Q: What chemical problem does this site pose?

A: The target, a VWFD domain-containing protein from Sphingomonadales, offers mostly loops, where prolines and other nonpolar groups lie among charges and exposed backbone. A binder has to cover the greasy parts without stranding polar groups. All structures and binding effects here come from computation, not measurement.

Q: The target sequence is: MRSNSLKCLWLAAALSGVAASPALAQEAAGRATDYTEVTSWPDWSGIWSPGVSAASRTTATPPKLTPEGQKLVDAFNAGKERGENLQTQAANCVPNGMPGIMRLPYPIEFTYSPGRVNILIETYSQVRRVYVDGRPLPEDPDPAFNGHSVGHWDGDTLVIDTIGVNPAVSVVSGIHATENTRFRERITRTAPDHLVDEITITDPAIFAEPYVMVQNYKLEPTWEMREYVCQENNRDGADAEGRPVMDLGDPFEGLEE

The starting binder, 63 residues long and our first reference, is: MLTPVQKMLLSLASKDSDEFLDVNGYTKDQLSDGDLMLIFDFFFRRRKRKYLKENGEIDDDDN

In silico complex, binder last:
């Protein structure tokens, strides 16, 4: 009496289980049909804030501009020196858009759906939807503040391509997105409590070379995503011409004298 | 006229904002004035919540 034949049957069953191989999972990932794909993605759960890691401190470099790009910055700076008010977007509750929405201290959260990475952003309660199902970027996208994003997993790195950012978006001070502005991000969890977003901005008419920004994120285990309502941060009014006027209210409300 | 508490919270928020800019390597040519306002507002609200919690005004475990 021996059970060695049962062990051989188990080996045969194990080989049968290999028929549901990585190749099937890879094809399903391209179709975005079930949550099995999602369980293989890097675990980025939790609340993340733009913040400090001594190991990942970033040194800013200014963009290298074309002559046309420099003219735009010079015009913007001249207007500021004349005291021109360039802040009507905040009074109108207009979202920052890319890349600024990723660089404010407000928390972000990653959630996964089949074929899609969602980035929940507390600032203006925005969501970035990154399609990782093999779809191409749209050929003629309608402008959006966060643009239109597709991506893929390169090992543990999320690679994102974004186009169609609304021209109202300030990409850097004095420079707005154009129909030619492209973003590439590489997002990696580099430590248990650290994410890095390397943001490359390309627009050859404006930037003499690709402009690279690095944004670090820290895991915040005690934080929650809060509701963000622009009206709660200011009170809208209108002047005699009907233009929005920011009414900040009393920021000290609830403090004792 | 600002109370001593209000002056303290503004000063702490200003220092927090400056640290945030320094750590992230931001320069003024990377951020709009609207972005700078949102950064300051974030830290001011956080400092206010911390102050209110420490004085027994709220029971809050958030950021």
């Amino acid at each position: 009496m021996r059970s060695n034949s049962l062990k051989c049957l188990w080996l045969a069953a194990a080989l049968s289980g290999v028929a549901a191989s990585p190749a099937l999972a890879q094809e399903a990932a391209g179709r975005a049909t079930d949550y099995t794909e999602v369980t293989s993605w890097p675990d980025w759960s939790g609340i993340w804030s733009p913040g400090v890691s001594a190991a990942s401190r970033t040194t800013a470099t200014p963009p290298k501009l074309t002559p046309e790009g420099q003219k735009l910055v010079d015009a913007f700076n001249a207007g500021k020196e004349r005291g021109e008010n360039l802040q009507t977007q905040a009074a109108n509750c207009v979202p920052n858009g890319m890349p600024g929405i990723m660089r404010l201290p407000y928390p972000i959260e990653f959630t996964y759906s089949p074929g899609r990475v969602n980035i929940l952003i507390e600032t203006y309660s925005q969501v970035r939807r990154v399609y990782v199902d093999g779809r191409p970027l749209p050929e003629d996208p309608d402008p959006a503040f966060n643009g239109h994003s597709v991506g893929h997993w390169d090992g543990d790195t999320l690679v994102i391509d974004t186009i169609g950012v609304n021209p109202a978006v300030s990409v850097v001070s004095g420079i707005h997105a154009t129909e030619n502005t492209r973003f590439r991000e590489r997002i990696t969890r580099t430590a248990p409590d650290h994410l890095v977003d390397e943001i490359t901005i390309t627009d050859p008419a404006i930037f003499a070379e690709p402009y690279v920004m690095v944004q670090n994120y820290k895991l915040e285990p005690t934080w929650e995503m809060r509701e963000y309502v622009c009206q709660e941060n200011n009170r809208d009014g209108a002047d005699a011409e009907g233009r929005p006027v920011m009414d900040l209210g009393d920021p000290f409300e609830g403090l004792e004298e | 006229m600002l109370t001593p508490v209000q002056k303290m919270l503004l000063s702490l928020a200003s220092k927090d904002s400056d640290e945030f800019l320094d750590v992230n390597g931001y320069t003024k040519d990377q951020l709009s004035d609207g972005d700078l306002m949102l950064i300051f507002d974030f830290f001011f609200r956080r400092r206010k919540r911390k102050y209110l919690k420490e004085n027994g005004e709220i029971d809050d475990d958030d950021n």

Binder Leu2 rests against target Phe252, and Val23 against target Val52. Good or bad for predicted binding: Leu2 to Phe with Val23 to Gly?

A: Neither, so the reference stays. Phe2 still meets target Phe252, while Gly23 only grazes target Val52, Arg57 and Thr58. The valine's contact seems dispensable here.

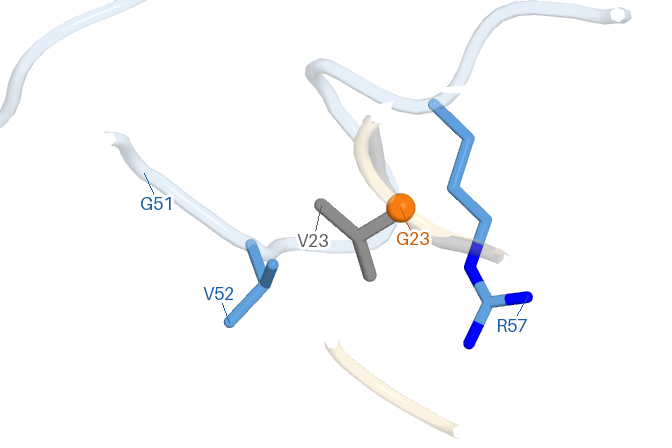
Val23 to Gly near target Gly51, Val52 and Arg57, with the old side chain gray, the new one orange and target residues blue. Throughout, dashed lines are the polar contacts of just the one model drawn; the description keeps to bonds found in a majority of the models.

Q: Binder Val23 touches target Val52, and Asp29 shares a backbone hydrogen bond with target Ser173. With Val23 to Ala and Asp29 to Thr, would predicted binding get stronger?

A: No, it stays about the same, and neither is adopted. Ala23 just brushes target Val52. Thr29 still bonds to target Ser173 through its backbone, which probably makes the side chain less important.

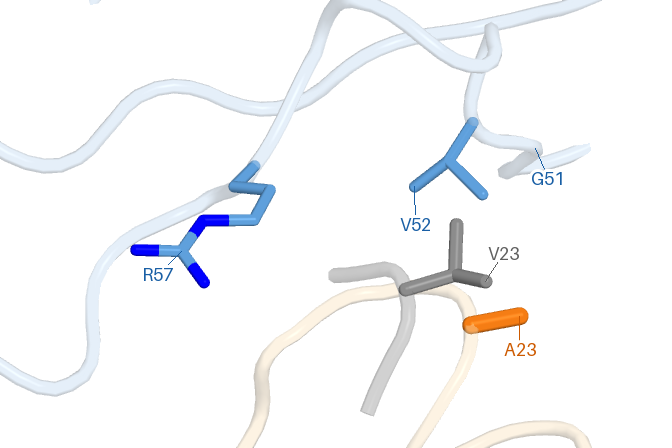
Val23 to Ala beside target Gly51, Val52 and Arg57.

Q: Binder Gln6 lies against target Phe252, Ile39 covers target Leu104 and Pro105, and Asp60 has no steady partner. Does a variant with Gln6 to Ile, Ile39 to Glu and Asp60 to Glu retain, exceed or fall short of the reference's predicted binding?

A: It falls far short, with no reliable placement on the target. Pressing a carboxylate against nonpolar residues costs it its water, so Glu39 is the likeliest cause, though it is not isolated.

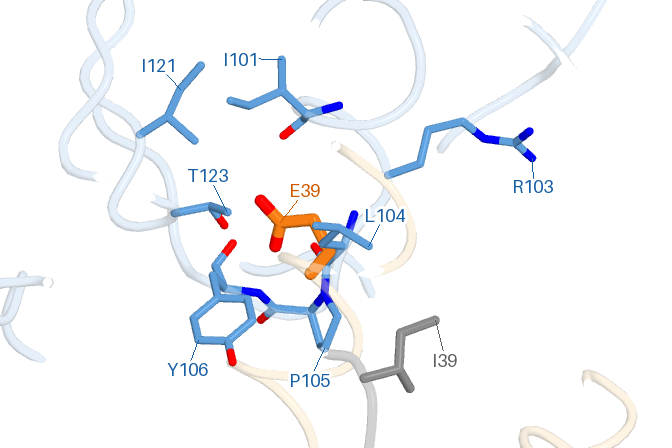
Ile39 to Glu, laid onto the earlier pose, near target Leu104, Pro105 and Tyr106.

Q: Binder Asn24 hydrogen-bonds to target Gln215, Phe42 nestles against target Pro105, Tyr106 and Trp223, and Glu57 sits near the like charge of target Glu256. Would you keep or drop Asn24 to Ser, Phe42 to Leu and Glu57 to Ala?

A: Drop them; predicted binding suffers badly, and the pose becomes uncertain. Serine may be too short for the hydrogen bond, and leucine lacks a flat ring to lay against proline and aromatics. Either could outweigh any relief from repulsion.

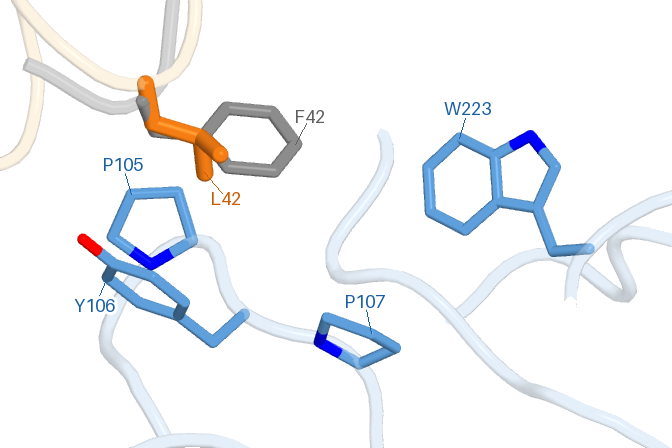
Phe42 to Leu among target Pro105, Tyr106, Pro107 and Trp223.

Q: Binder Asp22 makes a salt bridge and a backbone hydrogen bond with target Arg57, and Gly25 skims target Thr58 and Ala60. With Asp22 to Ala and Gly25 to Trp, should we expect improvement?

A: No, expect a steep decline, with no dependable pose. Alanine cannot form the salt bridge, and tryptophan may crowd a loop suited to glycine. The two effects cannot be separated.

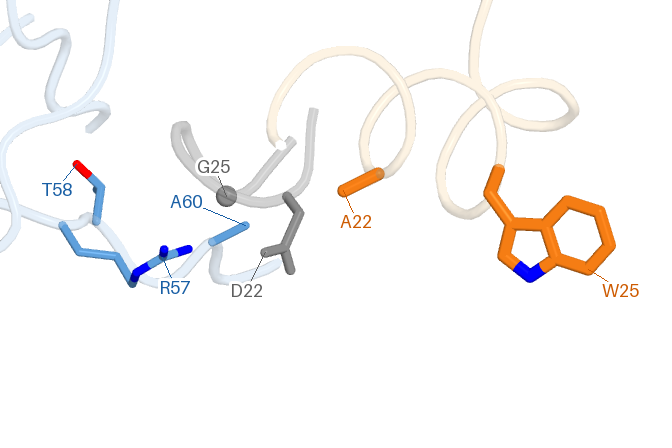
Gly25 to Trp and Asp22 to Ala, laid onto the earlier pose, by target Arg57, Thr58 and Ala60.

Q: Binder Arg45 grazes target Glu232 and Asn233, and the terminal Asn63 leans on target Trp223. Good or bad for predicted binding: Arg45 to Asn with Asn63 to Arg?

A: Good, and this becomes the reference. Arg63 lies along target Pro107, Trp223 and Arg226, forms a salt bridge with target Glu122 and hydrogen-bonds to the backbone of target Glu224. Its reach and charge plausibly outweigh repulsion from target Arg226. Asn45 only brushes target Asn233, though it may contribute too.

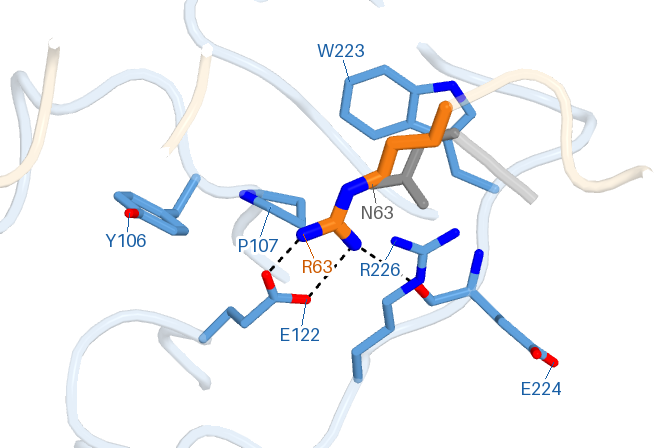
Asn63 to Arg among target Pro107, Glu122, Trp223, Glu224 and Arg226.

Q: Binder Phe20 covers target Pro50 and Pro105, Asp29 bonds through its backbone to target Ser173, and Leu31 grazes that serine. With Phe20 to Pro, Asp29 to Ser and Leu31 to Ile, would predicted binding get stronger?

A: No, it weakens sharply, and no trustworthy pose emerges. Pro20 is the main suspect, since it removes the aromatic ring and puts a residue with no backbone NH into the first helix.

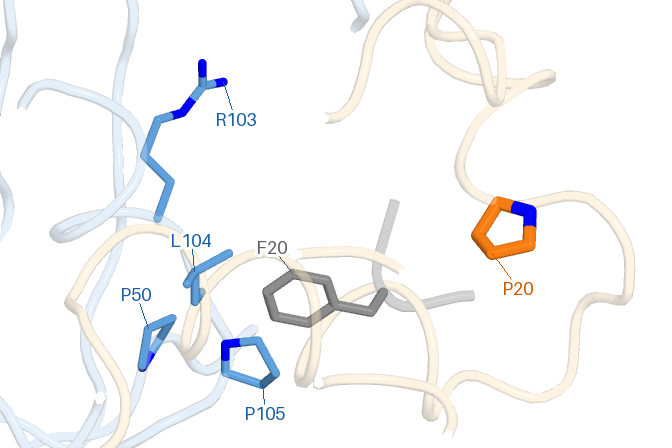
Phe20 to Pro, laid onto the earlier pose, near target Pro50, Leu104 and Pro105.

Q: Binder Asn24 hydrogen-bonds to target Gln215, and Leu31 sits lightly by target Ser173. Does Asn24 to Ile with Leu31 to Phe retain, exceed or fall short of the reference's predicted binding?

A: It falls far short. Ile24 finds no steady partner, Phe31 reaches target Arg103, and the binder shifts, pulling Leu2, Gln6 and Leu10 off target Phe252. New contacts elsewhere do not compensate. Both variants replacing Asn24 fare badly, suggesting its amide matters, though neither changes it alone.

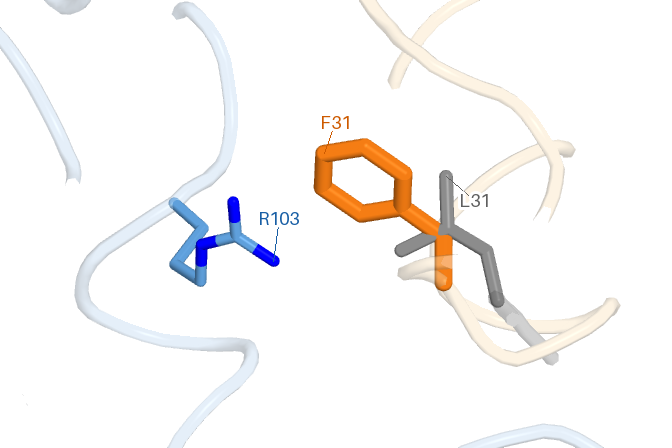
Leu31 to Phe beside target Arg103.

Q: Binder Phe44 contacts target Pro251 and Phe252. Binder Lys48 hydrogen-bonds to the backbone of target Pro251 and Glu253 and touches target Leu255. Keep or drop Phe44 to Leu with Lys48 to Glu?

A: Either way; predicted binding hardly shifts, so the reference stands. Leu44 settles against target Leu248, Glu48 makes only glancing contact, and binder Leu2 and Leu10 leave target Phe252. This end of the target may be adaptable enough to offer alternative contacts.

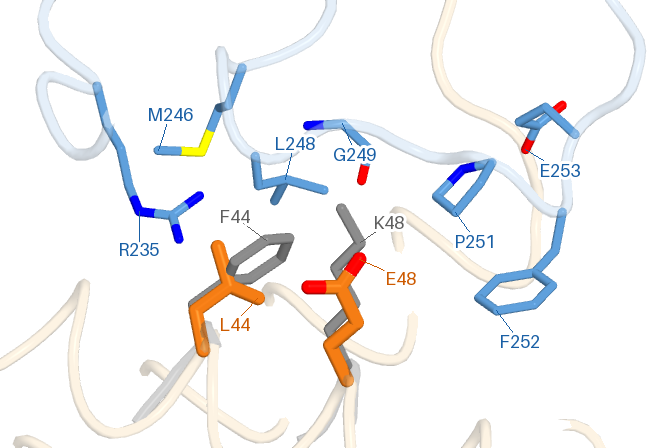
Lys48 to Glu and Phe44 to Leu near target Leu248, Pro251, Phe252 and Glu253.

Q: Binder Phe20 covers target Pro50 and Pro105, Gly25 skims target Thr58 through Ala60, and Phe43 also rests on target Pro105. With Phe20 to Asn, Gly25 to Leu and Phe43 to Met, should we expect improvement?

A: No, expect a large decline, with the binder's position unresolved. Stripping aromatic rings from around target Pro105 could explain it, as could once more replacing the loop glycine with something bulky.

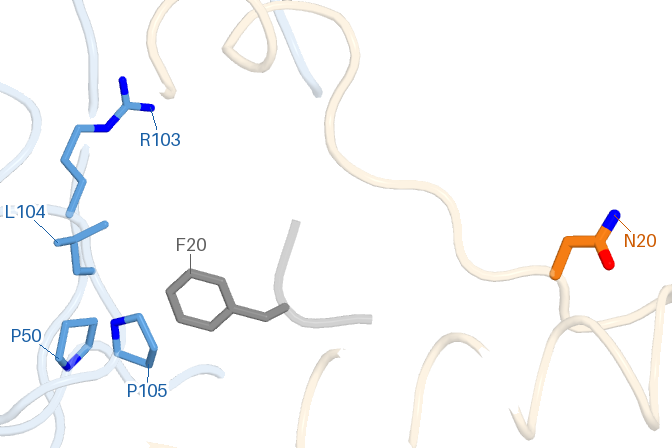
Phe20 to Asn, laid onto the earlier pose, near target Pro50, Leu104 and Pro105.

Q: Binder Glu19 has no steady contact, and Phe43 rests on target Pro105. Good or bad for predicted binding: Glu19 to Met with Phe43 to Gln?

A: Bad, so both are dropped. Met19 brushes target Arg57 and binder Arg49 now meets target Arg226, but Gln43 scarcely reaches target Pro105. A polar amide is probably a poor substitute for a ring against proline.

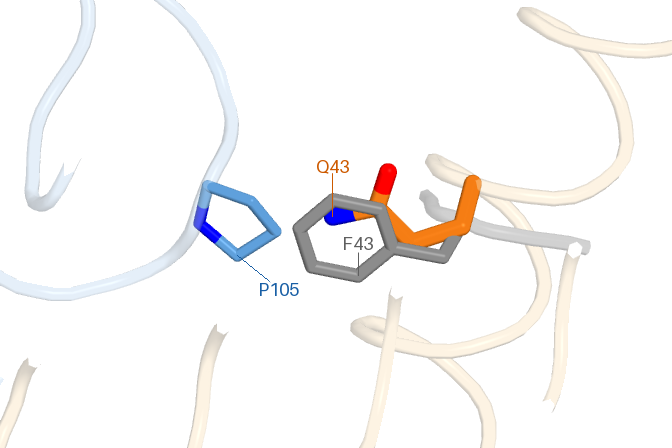
Phe43 to Gln beside target Pro105.

Q: Binder Thr27 grazes target Ala60. Binder Phe42 sits against target Pro105, Tyr106 and Trp223, with its backbone bonded to that tyrosine. With Thr27 to Leu and Phe42 to Trp, would predicted binding get stronger?

A: No, it weakens greatly, leaving no convincing pose. Tryptophan may be too large here, which, with the Leu42 variant, suggests a need for a particular shape. Leu27 could also be responsible.

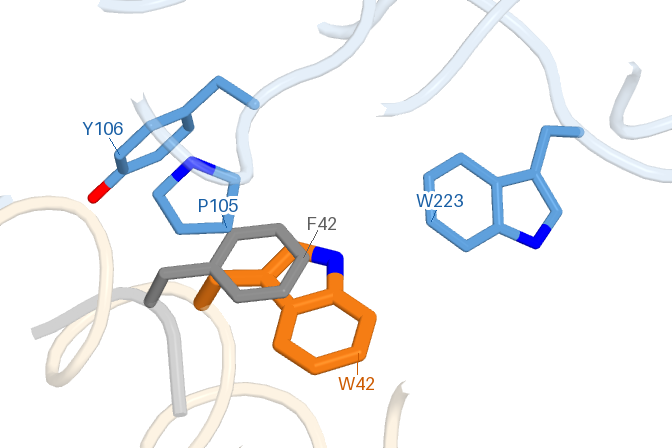
Phe42 to Trp, laid onto the earlier pose, among target Pro105, Tyr106 and Trp223.

Q: Binder Val23 touches target Val52, and Leu31 grazes target Ser173. Does Val23 to Arg with Leu31 to Ile retain, exceed or fall short of the reference's predicted binding?

A: It exceeds it and becomes the reference. Arg23 hydrogen-bonds to the backbone of target Gly51, Val52 and Ser53, and its own backbone pairs with target Thr58. Binder Asn24 gains a bond to target Gly51, while Tyr26 loses one to target Gln215. Engaging this exposed loop may explain the gain. Ile31 still only grazes target Ser173, and its presence here suggests it was not what sank the Pro20 variant.

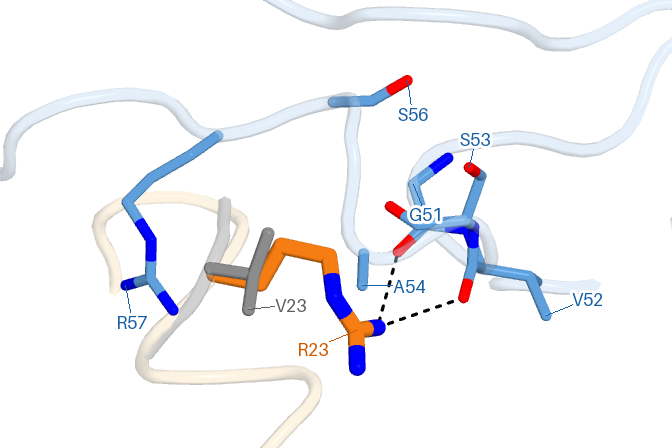
Val23 to Arg along target Gly51, Val52, Ser53 and Ala54.

Q: Binder Glu19 lacks a steady partner, and Arg23 holds those bonds to the target loop. Binder Gln30 touches target Pro63 and pairs backbones with target Ser173. Keep or drop Glu19 to Asn, Arg23 to Val and Gln30 to Phe?

A: Keep them; predicted binding improves, giving a new reference. Phe30 spreads over target Pro62, Pro63, Leu65 and Val172 and preserves the backbone pairing. Covering that nonpolar patch is the likeliest benefit, though it is not isolated. Asn19 just brushes target Val52. The restored Val23 contacts target Val52, Ser56 and Arg57 and keeps the backbone bond to target Thr58, so arginine seems inessential here.

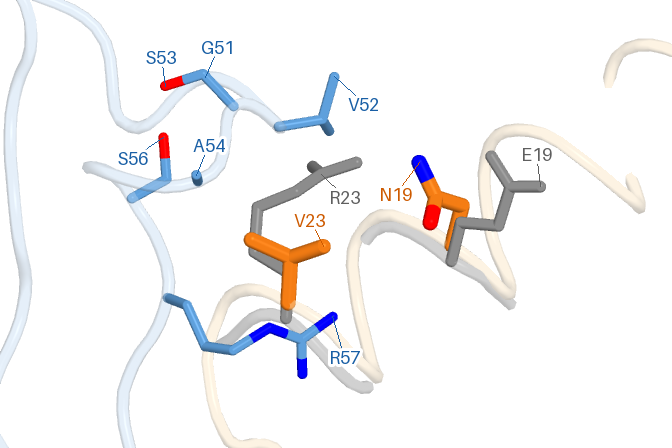
Arg23 to Val and Glu19 to Asn near target Val52, Ser56 and Arg57.

Q: Binder Phe42 meets target Pro105, Tyr106 and Trp223, Phe44 meets target Pro251 and Phe252, and Arg46 grazes target Trp223. With Phe42 to Tyr, Phe44 to Tyr and Arg46 to Tyr, should we expect improvement?

A: No, expect no meaningful change, and the reference stays. Tyr42 keeps target Pro105 and Tyr106 but loses target Trp223, probably tolerated because its ring resembles phenylalanine's. Tyr44 moves to target Arg235 and Leu248, bonding to the leucine's backbone, and Tyr46 has no steady contact.

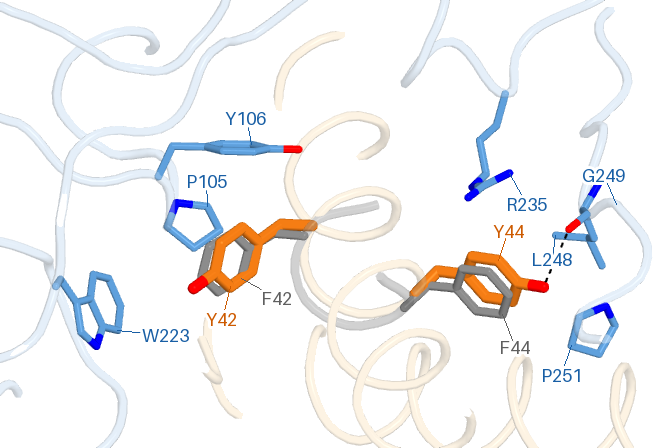
Phe42 to Tyr and Phe44 to Tyr, with target Pro105, Tyr106, Trp223, Arg235 and Leu248.

Q: Which design comes out best overall?

A: The one carrying Glu19 to Asn, Gln30 to Phe, Leu31 to Ile, Arg45 to Asn and Asn63 to Arg. Its interface is confidently modelled, and its predicted binding is far better than at the start.

Its sequence is: MLTPVQKMLLSLASKDSDNFLDVNGYTKDFISDGDLMLIFDFFFNRRKRKYLKENGEIDDDDR

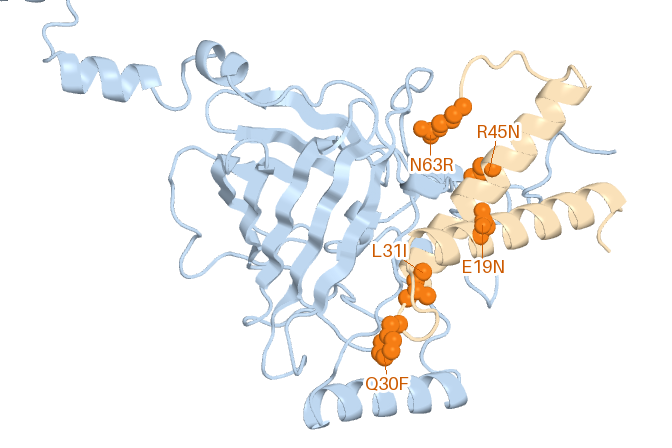
The final complex, with the target pale blue, the binder pale orange and side chains that differ from the start as orange spheres.

Q: What does this target want from a binder?

A: The predictions favor a nonpolar core of binder Phe20, Ile39, Phe42 and Phe43 around target Pro105, with tyrosine also tolerated at 42. They favor extending it with an aromatic ring at 30, over the patch around target Pro63, and arginine at 63, reaching target Glu122. Polar links worth keeping include binder Asp22 to target Arg57 and Asn24 to target Gly51 and Gln215. Binder positions 23, 44 and 48 appear more forgiving.

Because substitutions came in groups, the cautions are inferences. The predictions argue against charged or polar residues in the core, proline at 20, leucine or tryptophan at 42, replacing Asn24, and bulk in place of Gly25.